# A charged patch on a cupin domain: what does it ask of an antibody?

The target is a (S)-ureidoglycine aminohydrolase cupin domain-containing protein from an unclassified Spirochaetota. The binder is an antibody Fv. The chemical problem is a site where basic and acidic residues sit side by side, with greasy ones between them, so a side chain that suits one neighbor may offend the next. Structures and outcomes alike are computed by a model, not measured.

Target sequence: MDRISVEKLNRGEREVKGIDTWDIWEKEPSEFDWSYVDEEHCYIIEGLARIETADGTVEIKKGDYVVFPVGLKCKWKVIKRIKKYFRFE

Starting binder, heavy then light chain: VH: EVQLVESGGGLVQPGGSLRLSCVASGFDKGKSETNWVRQAPGKGLEWLSYIMGIRNDTYYADSVKGRFTISRDNAKNSMYLQMNSLRAEDTAVYYCVRYRVTLRIDGSLDQEASWGQGTLVTVSS VL: DIVMTQSPLSLPVTPGEPASISCRSSQSLLSNGYNSLDWYLQKPGQSPQLLIYLASNRASGVPDRFSGSGSGTDFTLKISRVEAEDVGVYYCMQDLLPETFGQGTRLEIK

Modelled complex:
Amino acid sequence: MDRISVEKLNRGEREVKGIDTWDIWEKEPSEFDWSYVDEEHCYIIEGLARIETADGTVEIKKGDYVVFPVGLKCKWKVIKRIKKYFRFE
Amino acid sequence: EVQLVESGGGLVQPGGSLRLSCVASGFDKGKSETNWVRQAPGKGLEWLSYIMGIRNDTYYADSVKGRFTISRDNAKNSMYLQMNSLRAEDTAVYYCVRYRVTLRIDGSLDQEASWGQGTLVTVSS
Amino acid sequence: DIVMTQSPLSLPVTPGEPASISCRSSQSLLSNGYNSLDWYLQKPGQSPQLLIYLASNRASGVPDRFSGSGSGTDFTLKISRVEAEDVGVYYCMQDLLPETFGQGTRLEIK
Repeated sequence: MDRISVEKLNRGEREVKGIDTWDIWEKEPSEFDWSYVDEEHCYIIEGLARIETADGTVEIKKGDYVVFPVGLKCKWKVIKRIKKYFRFE
Repeated sequence: EVQLVESGGGLVQPGGSLRLSCVASGFDKGKSETNWVRQAPGKGLEWLSYIMGIRNDTYYADSVKGRFTISRDNAKNSMYLQMNSLRAEDTAVYYCVRYRVTLRIDGSLDQEASWGQGTLVTVSS
Repeated sequence: DIVMTQSPLSLPVTPGEPASISCRSSQSLLSNGYNSLDWYLQKPGQSPQLLIYLASNRASGVPDRFSGSGSGTDFTLKISRVEAEDVGVYYCMQDLLPETFGQGTRLEIK
């Protein structure tokens, strides 16, 4: 099973991926369960969240490039209002 | 070649507001990241903010978050920095910076950076 | 924030001699095979200009006496033979957001 991937992107990488053309999602502080039927790629524009999985908890925040693998079941804990670019693969 | 010209600097009292403009020439539309960077007298460079793509999503350094707002008008090839609640430590030359990334045919990246000549902001009683 | 630390802060050099400037980051700048570190030169009275991007690529118009190297957290800018026009302040910068600059290295002719 693949795990959540968190990394940074430099200027060239952001331009080549075209992240500014992706859809936007926003969420106020809250908790909810989620299951990924498709792989999600996202770039965190603002905020802070903790994602609880069977393998542990992952923190995601402003400036992170995050990949959620297909089949992942998790609990999202939005700590600070989050805004992200996203697309499904 | 892209040329950048900042304007709007001047003397302002603490607590005041000022709006900086950056106009690009040299016919460069599209996928440029545009940034504001400042340099206090005799000091080093400090990144302040950037605006991403044509969607106008923004990032700010902690030192200016909540006080400064970056914006862009792509039709006018212009970028702006609205500065509110100015403090003495905001005294600096303010530069706009535009980056251009080109994906070459062989898949490698070519990067260029253009800096304006700067505009001086002085915050003093 | 990623802290960028340059050394030396002042670098007097005899014309024709080599020069070397170090930049160290508080976190790795390696991102998908790229070392996300740029070098800038600010000549007296001028705006900064890009010298090196992605650690080792010379920007357009930059003489080949300038070279960059390093990976991860340790980076070096080298000038193989310093000329009078090379005087100024050299900055390293990382662009993994938020962007941060080193403190600068003042290169002077002695």

Prefixes H: and L: mark the binder's chains; residues without a prefix are the target's. Numbering is sequential along each chain, not an antibody scheme. At the start, H:Glu33, L:Asp95 and L:Glu99 form modelled salt bridges with Arg11, and H:Asp57 forms one with Lys83. Each trial changes the reference, the best design so far.

## 1. H:M52D with L:L96S

H:Met52, in CDR-H2, packs against Ile19 and Asp20. L:Leu96, in CDR-L3, lies against Lys8, Leu9 and Asn10. Suppose both mutations were present. Would this become a poorer predicted binder of the target?

Result: Yes, a poorer one is predicted, and the reference stays. Neither new side chain is placed with confidence. Both mutations swap a greasy side chain for a polar one, a likely cost, but the pair cannot show which matters more.

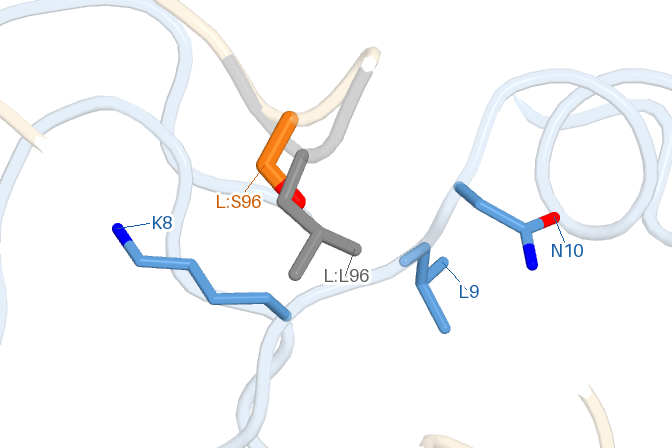
L:L96S laid onto the earlier design's pose, with the old side chain gray, the new one orange and the target's Lys8, Leu9 and Asn10 blue. Throughout, dashed lines are the polar contacts of just the one model drawn; only those that persist from model to model count as bonds in the text.

## 2. H:Y59R

H:Tyr59, in CDR-H2, packs on Lys62. I would appreciate it if you could let me know whether the H:Y59R substitution tends to improve or spoil predicted binding.

Result: It seems to do neither; predicted binding is about level, and the reference stays. H:Arg59 brings a second positive charge close to Lys62, which should be unfavorable. L:Leu97 gains Tyr43, while H:Asp57 loses Ile45 and L:Ser31 loses a hydrogen bond to the backbone of Lys8. These contacts do not explain the even outcome.

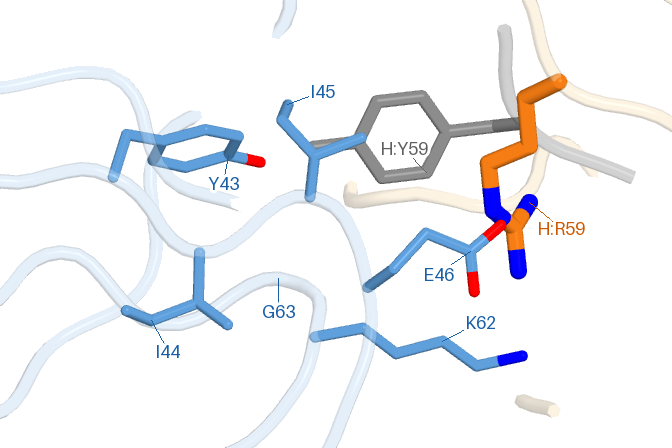
H:Y59R beside the target's Tyr43, Ile44, Ile45, Glu46, Lys62 and Gly63.

## 3. H:Y99E

H:Tyr99, in CDR-H3, packs on Arg11. In a hypothetical where the reference acquires H:Y99E, which direction would predicted binding move?

Result: Downward, most likely, and the reference stays. The model gives H:Glu99 no dependable position. An acid might be expected to suit Arg11, but that residue already has acidic partners, so the lost aromatic surface may matter more than the added charge.

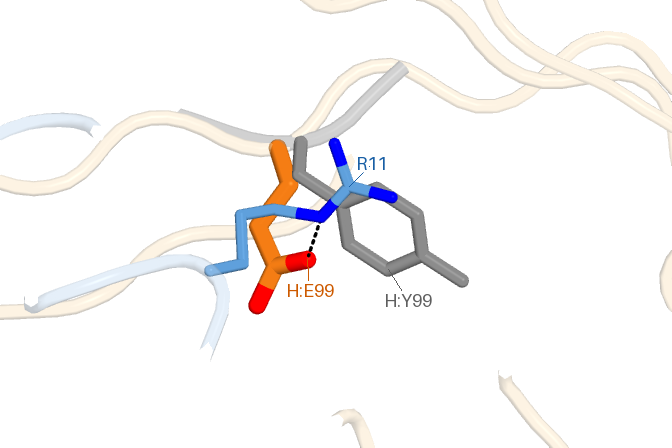
H:Y99E beside the target's Arg11.

## 4. L:Y34D

L:Tyr34, in CDR-L1, packs on Glu13. Does L:Y34D strengthen or weaken the predicted complex with the target?

Result: It weakens it, by a large predicted margin, and the reference stays. L:Asp34 has no reliable modelled placement. The mutation removes an aromatic ring and puts a negative charge near the acidic Glu13, a plausible double penalty.

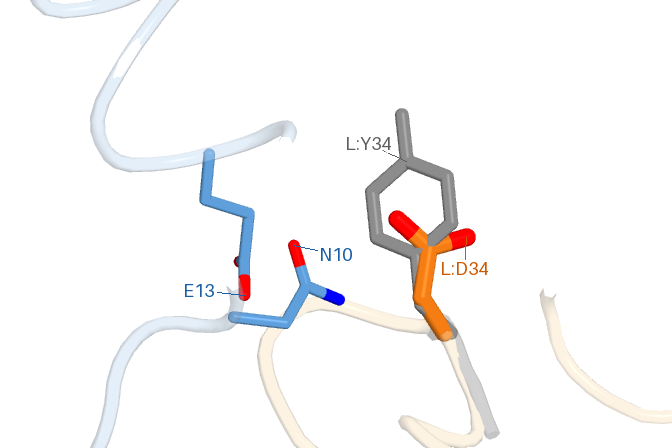
L:Y34D laid onto the earlier design's pose, with the target's Asn10 and Glu13.

## 5. L:L96W

L:Leu96 is again the residue in question, still lying against Lys8, Leu9 and Asn10. Suppose L:L96W were present, alone this time. Would the design become a poorer predicted binder?

Result: No, a better one is predicted, and this variant becomes the reference. L:Trp96 packs on Lys8 and Asn10, and L:Leu97 gains Lys62. Some contacts disappear: H:Asp57 with Ile45, L:Ser31 with Glu13, and the packing of L:Ser36 on Asn10. The broad aromatic surface probably suits this spot well enough to outweigh them.

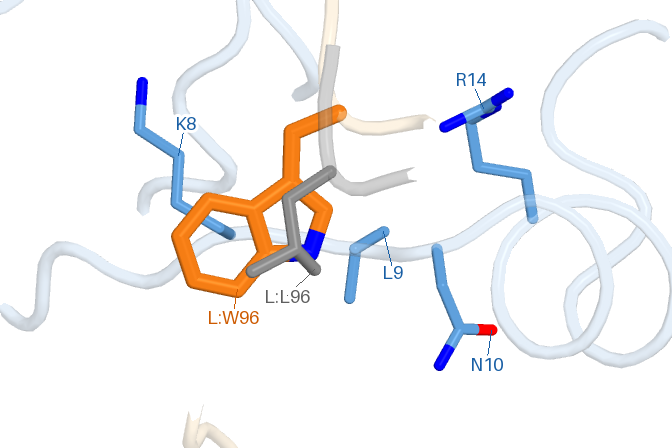
L:L96W beside the target's Lys8, Leu9, Asn10 and Arg14.

## 6. H:L109T

H:Leu109, in CDR-H3, packs on Gly12. Could you let me know whether H:L109T tends to improve or spoil predicted binding to the target?

Result: It tends to spoil it, on this prediction, and the reference stays. H:Thr109 loses Gly12 and only grazes Val16. The likely reason is that threonine is smaller and more polar, leaving less greasy surface to bury.

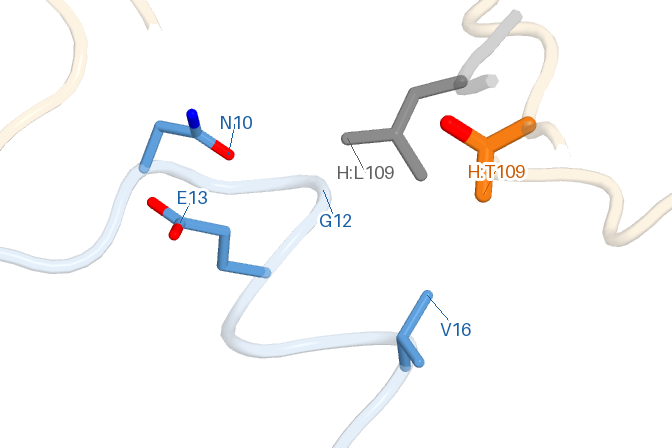
H:L109T beside the target's Asn10, Gly12, Glu13 and Val16.

## 7. H:L109F

The same leucine, resting on Gly12, is now exchanged for a larger, aromatic side chain. If the reference acquires H:L109F, which way would predicted binding move?

Result: Upward, most likely, and this variant becomes the reference. H:Phe109 packs on both Gly12 and Val16, although H:Glu33 no longer packs on Arg11. The extra greasy surface reaching Val16 is a reasonable explanation.

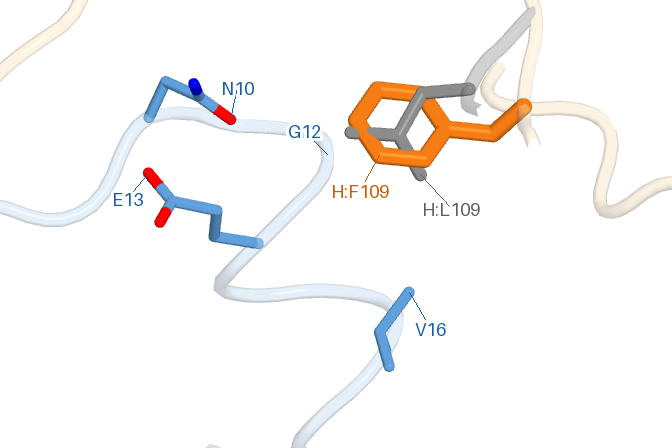
H:L109F beside the target's Asn10, Gly12, Glu13 and Val16.

## 8. H:Y99K

H:Tyr99 still packs on Arg11. Does H:Y99K strengthen or weaken the predicted complex?

Result: It weakens it, with a large predicted loss, and the reference stays. H:Lys99 cannot be placed confidently. The ring is gone, and a positive charge now sits near the positive Arg11, so repulsion probably adds to the cost.

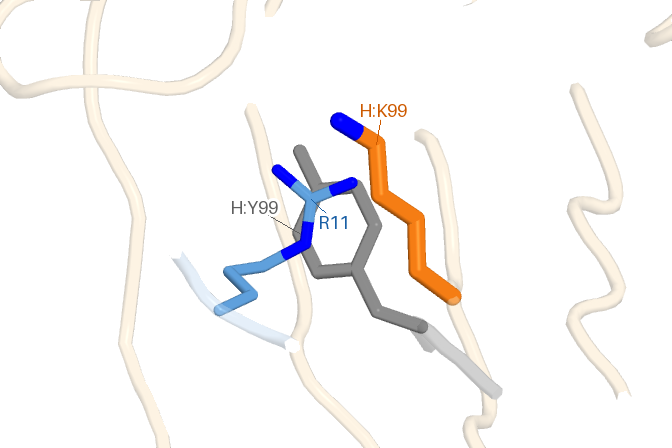
H:Y99K beside the target's Arg11.

## 9. H:Y99D

The starting point is the same tyrosine on Arg11, this time exchanged for a short acid. Suppose H:Y99D were present. Would this become a poorer predicted binder?

Result: Yes, a far poorer one is predicted, and the reference stays. H:Asp99 has no trustworthy modelled contact. As with glutamate, an opposite charge does not appear to replace the tyrosine's aromatic surface.

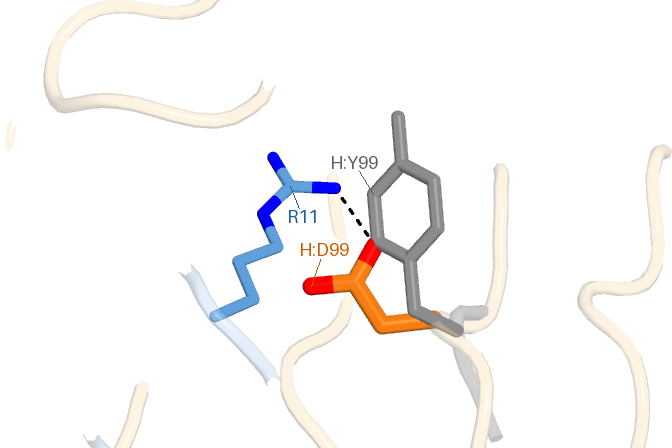
H:Y99D beside the target's Arg11.

## 10. H:Y99I

H:Tyr99 packs on Arg11, and isoleucine would keep a greasy side chain there without the ring. Does H:Y99I tend to improve or spoil predicted binding?

Result: It tends to spoil it, by this prediction, and the reference stays. H:Ile99 still packs on Arg11, and H:Asp57 gains Ile24. However, H:Val101 loses Glu15, L:Ser36 loses its hydrogen bond to Asn10, and L:Asp95 no longer packs on Asn10. Greasiness alone seems insufficient, which suggests that the aromatic ring matters.

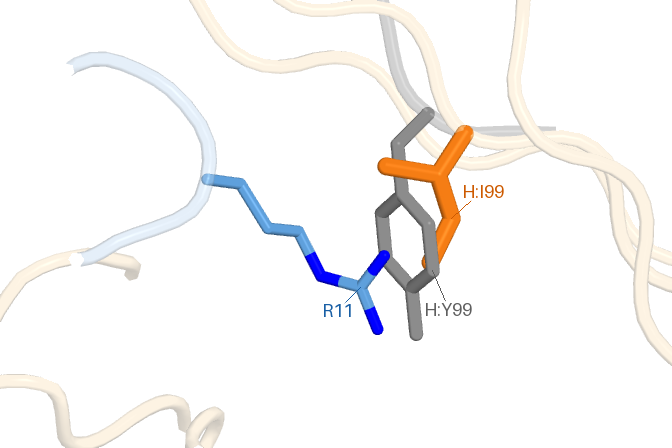
H:Y99I beside the target's Arg11.

## 11. L:Y34K

L:Tyr34 packs on Glu13, and lysine would offer that acid an opposite charge. In a hypothetical where the reference acquires L:Y34K, which direction would predicted binding move?

Result: Downward, most likely, and the reference stays. L:Lys34 does form a modelled salt bridge with Glu13, but L:Asn32 loses its hydrogen bond to the same residue. The new charge pair apparently does not repay the loss of the ring.

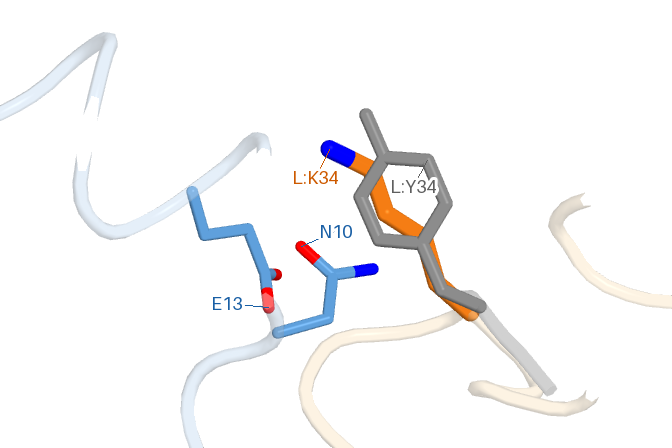
L:Y34K beside the target's Asn10 and Glu13.

## 12. L:L97Y

L:Leu97, in CDR-L3, packs on Ile45 and Lys62. Does L:L97Y strengthen or weaken the predicted complex?

Result: It does neither; the prediction is about even, and the reference stays. L:Tyr97 packs on the same two residues. Either side chain can evidently cover them, which fits the flat outcome.

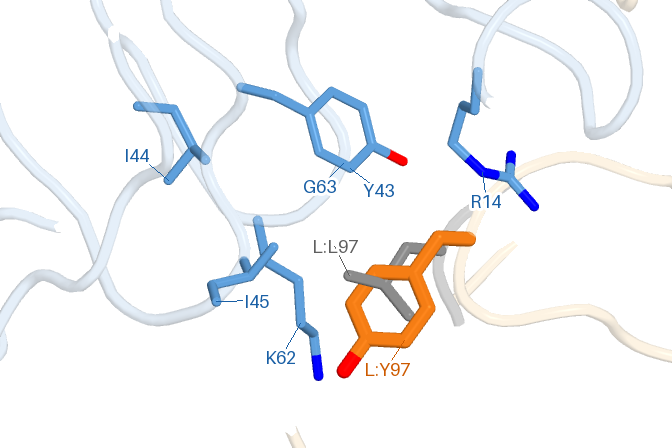
L:L97Y beside the target's Arg14, Tyr43, Ile44, Ile45, Lys62 and Gly63.

## 13. L:W96D

L:Trp96 packs on Lys8 and Asn10. Suppose L:W96D were present. Would the design become a poorer predicted binder?

Result: Yes, a far poorer one is predicted, and the reference stays. L:Asp96 is not confidently positioned. A negative charge could in principle attract Lys8, but that seems a weak substitute for the tryptophan's large aromatic surface.

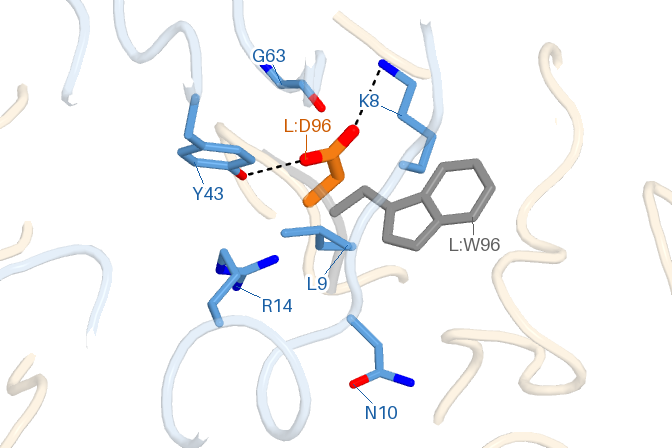
L:W96D beside the target's Lys8, Leu9, Asn10, Arg14, Tyr43 and Gly63.

## 14. H:V101Y

H:Val101, in CDR-H3, packs on Gly12 and Glu15. Please say whether H:V101Y tends to improve or spoil predicted binding.

Result: It seems to do neither, as predicted binding stays about the same, and so does the reference. H:Tyr101 adds Arg11 to the two earlier contacts. L:Asn32 gains a hydrogen bond to the backbone of Lys8, and L:Ser36 packs on Asn10. Why these gains bring no predicted benefit is not clear from the contacts.

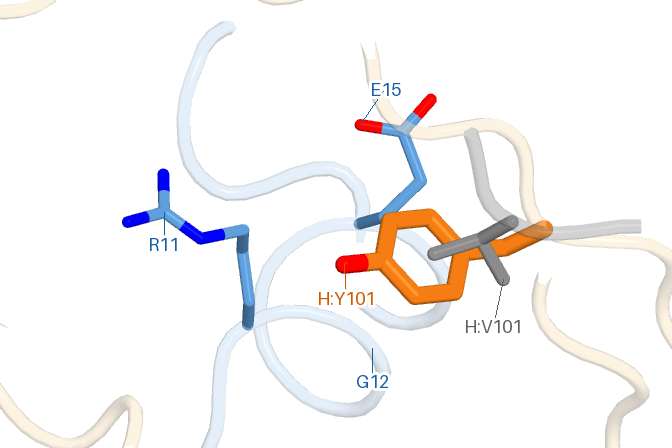
H:V101Y beside the target's Arg11, Gly12 and Glu15.

## 15. H:Q111F

H:Gln111, in CDR-H3, makes only marginal contact with Asn10 and Gly12. If the reference acquires H:Q111F, which way would predicted binding move?

Result: Upward, most likely, and this variant becomes the reference. H:Phe111 packs on Arg11 and Gly12, while L:Ser36 loses its hydrogen bond to Asn10 and L:Trp96 no longer packs on that residue. An aromatic side chain probably uses this surface better than a polar one that hardly engaged it.

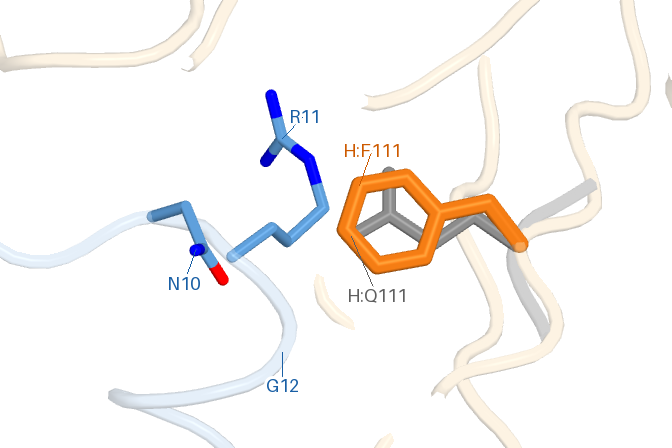
H:Q111F beside the target's Asn10, Arg11 and Gly12.

## 16. H:G53A with H:Y59D

Both residues are in CDR-H2. H:Gly53 lies at the edge of Asp20, and H:Tyr59 now packs on Ile45. Do these mutations together strengthen or weaken the predicted complex?

Result: They strengthen it, by prediction, and the double variant becomes the reference. The backbone of H:Ala53 hydrogen-bonds to Asp20, and H:Asp59 forms a salt bridge with Lys62. H:Met52 gains Ile19, and H:Ile54 gains packing and a backbone hydrogen bond to Asp20. Lost are L:Asn32 with Glu7, L:Asp95 with the backbone of Arg11, and L:Leu97 with Ile45. Opposite charges at Lys62 offer a likely reason, but the two mutations were not separated.

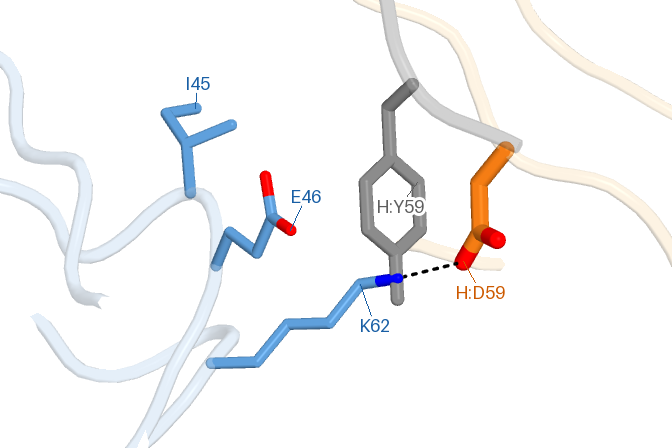
H:Y59D beside the target's Ile45, Glu46 and Lys62.

## What does this target want from a binder?

The last reference is the overall best, predicted to be far better than the start. It carries L:L96W, H:L109F, H:Q111F, H:G53A and H:Y59D.

Final binder, heavy then light chain: VH: EVQLVESGGGLVQPGGSLRLSCVASGFDKGKSETNWVRQAPGKGLEWLSYIMAIRNDTDYADSVKGRFTISRDNAKNSMYLQMNSLRAEDTAVYYCVRYRVTLRIDGSFDFEASWGQGTLVTVSS VL: DIVMTQSPLSLPVTPGEPASISCRSSQSLLSNGYNSLDWYLQKPGQSPQLLIYLASNRASGVPDRFSGSGSGTDFTLKISRVEAEDVGVYYCMQDWLPETFGQGTRLEIK

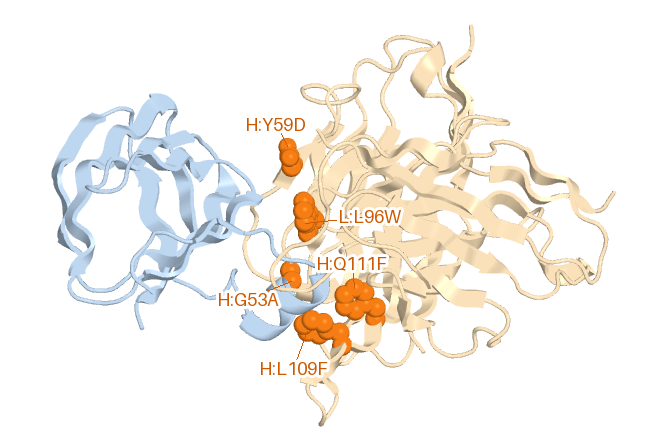
The whole final complex, with the target pale blue, the binder pale orange, and the side chains that differ from the start shown as orange spheres.

The predictions favor aromatic side chains around the target's Lys8 to Val16 stretch. H:99 should stay tyrosine over Arg11: glutamate, aspartate, lysine and isoleucine all fare worse. L:34 should stay tyrosine beside Glu13, since even a lysine that pairs with the acid loses ground. L:96 favors tryptophan over leucine, and aspartate there is heavily penalized. H:109 favors phenylalanine over leucine, and leucine over threonine. H:111 favors phenylalanine over glutamine.

Two positions look tolerant: L:97 accepts leucine or tyrosine, and H:101 accepts valine or tyrosine. At H:59, arginine is neutral against tyrosine. Aspartate facing Lys62 looks promising, but it arrived with H:G53A, so its own share is unknown. Keeping H:52 greasy is likewise only a cautious suggestion, because its one replacement was tested alongside another.

What to avoid is trading a well-packed ring for a charge merely because an opposite charge lies nearby. In these predictions, charge seems most useful where it adds a partner without costing a key aromatic contact.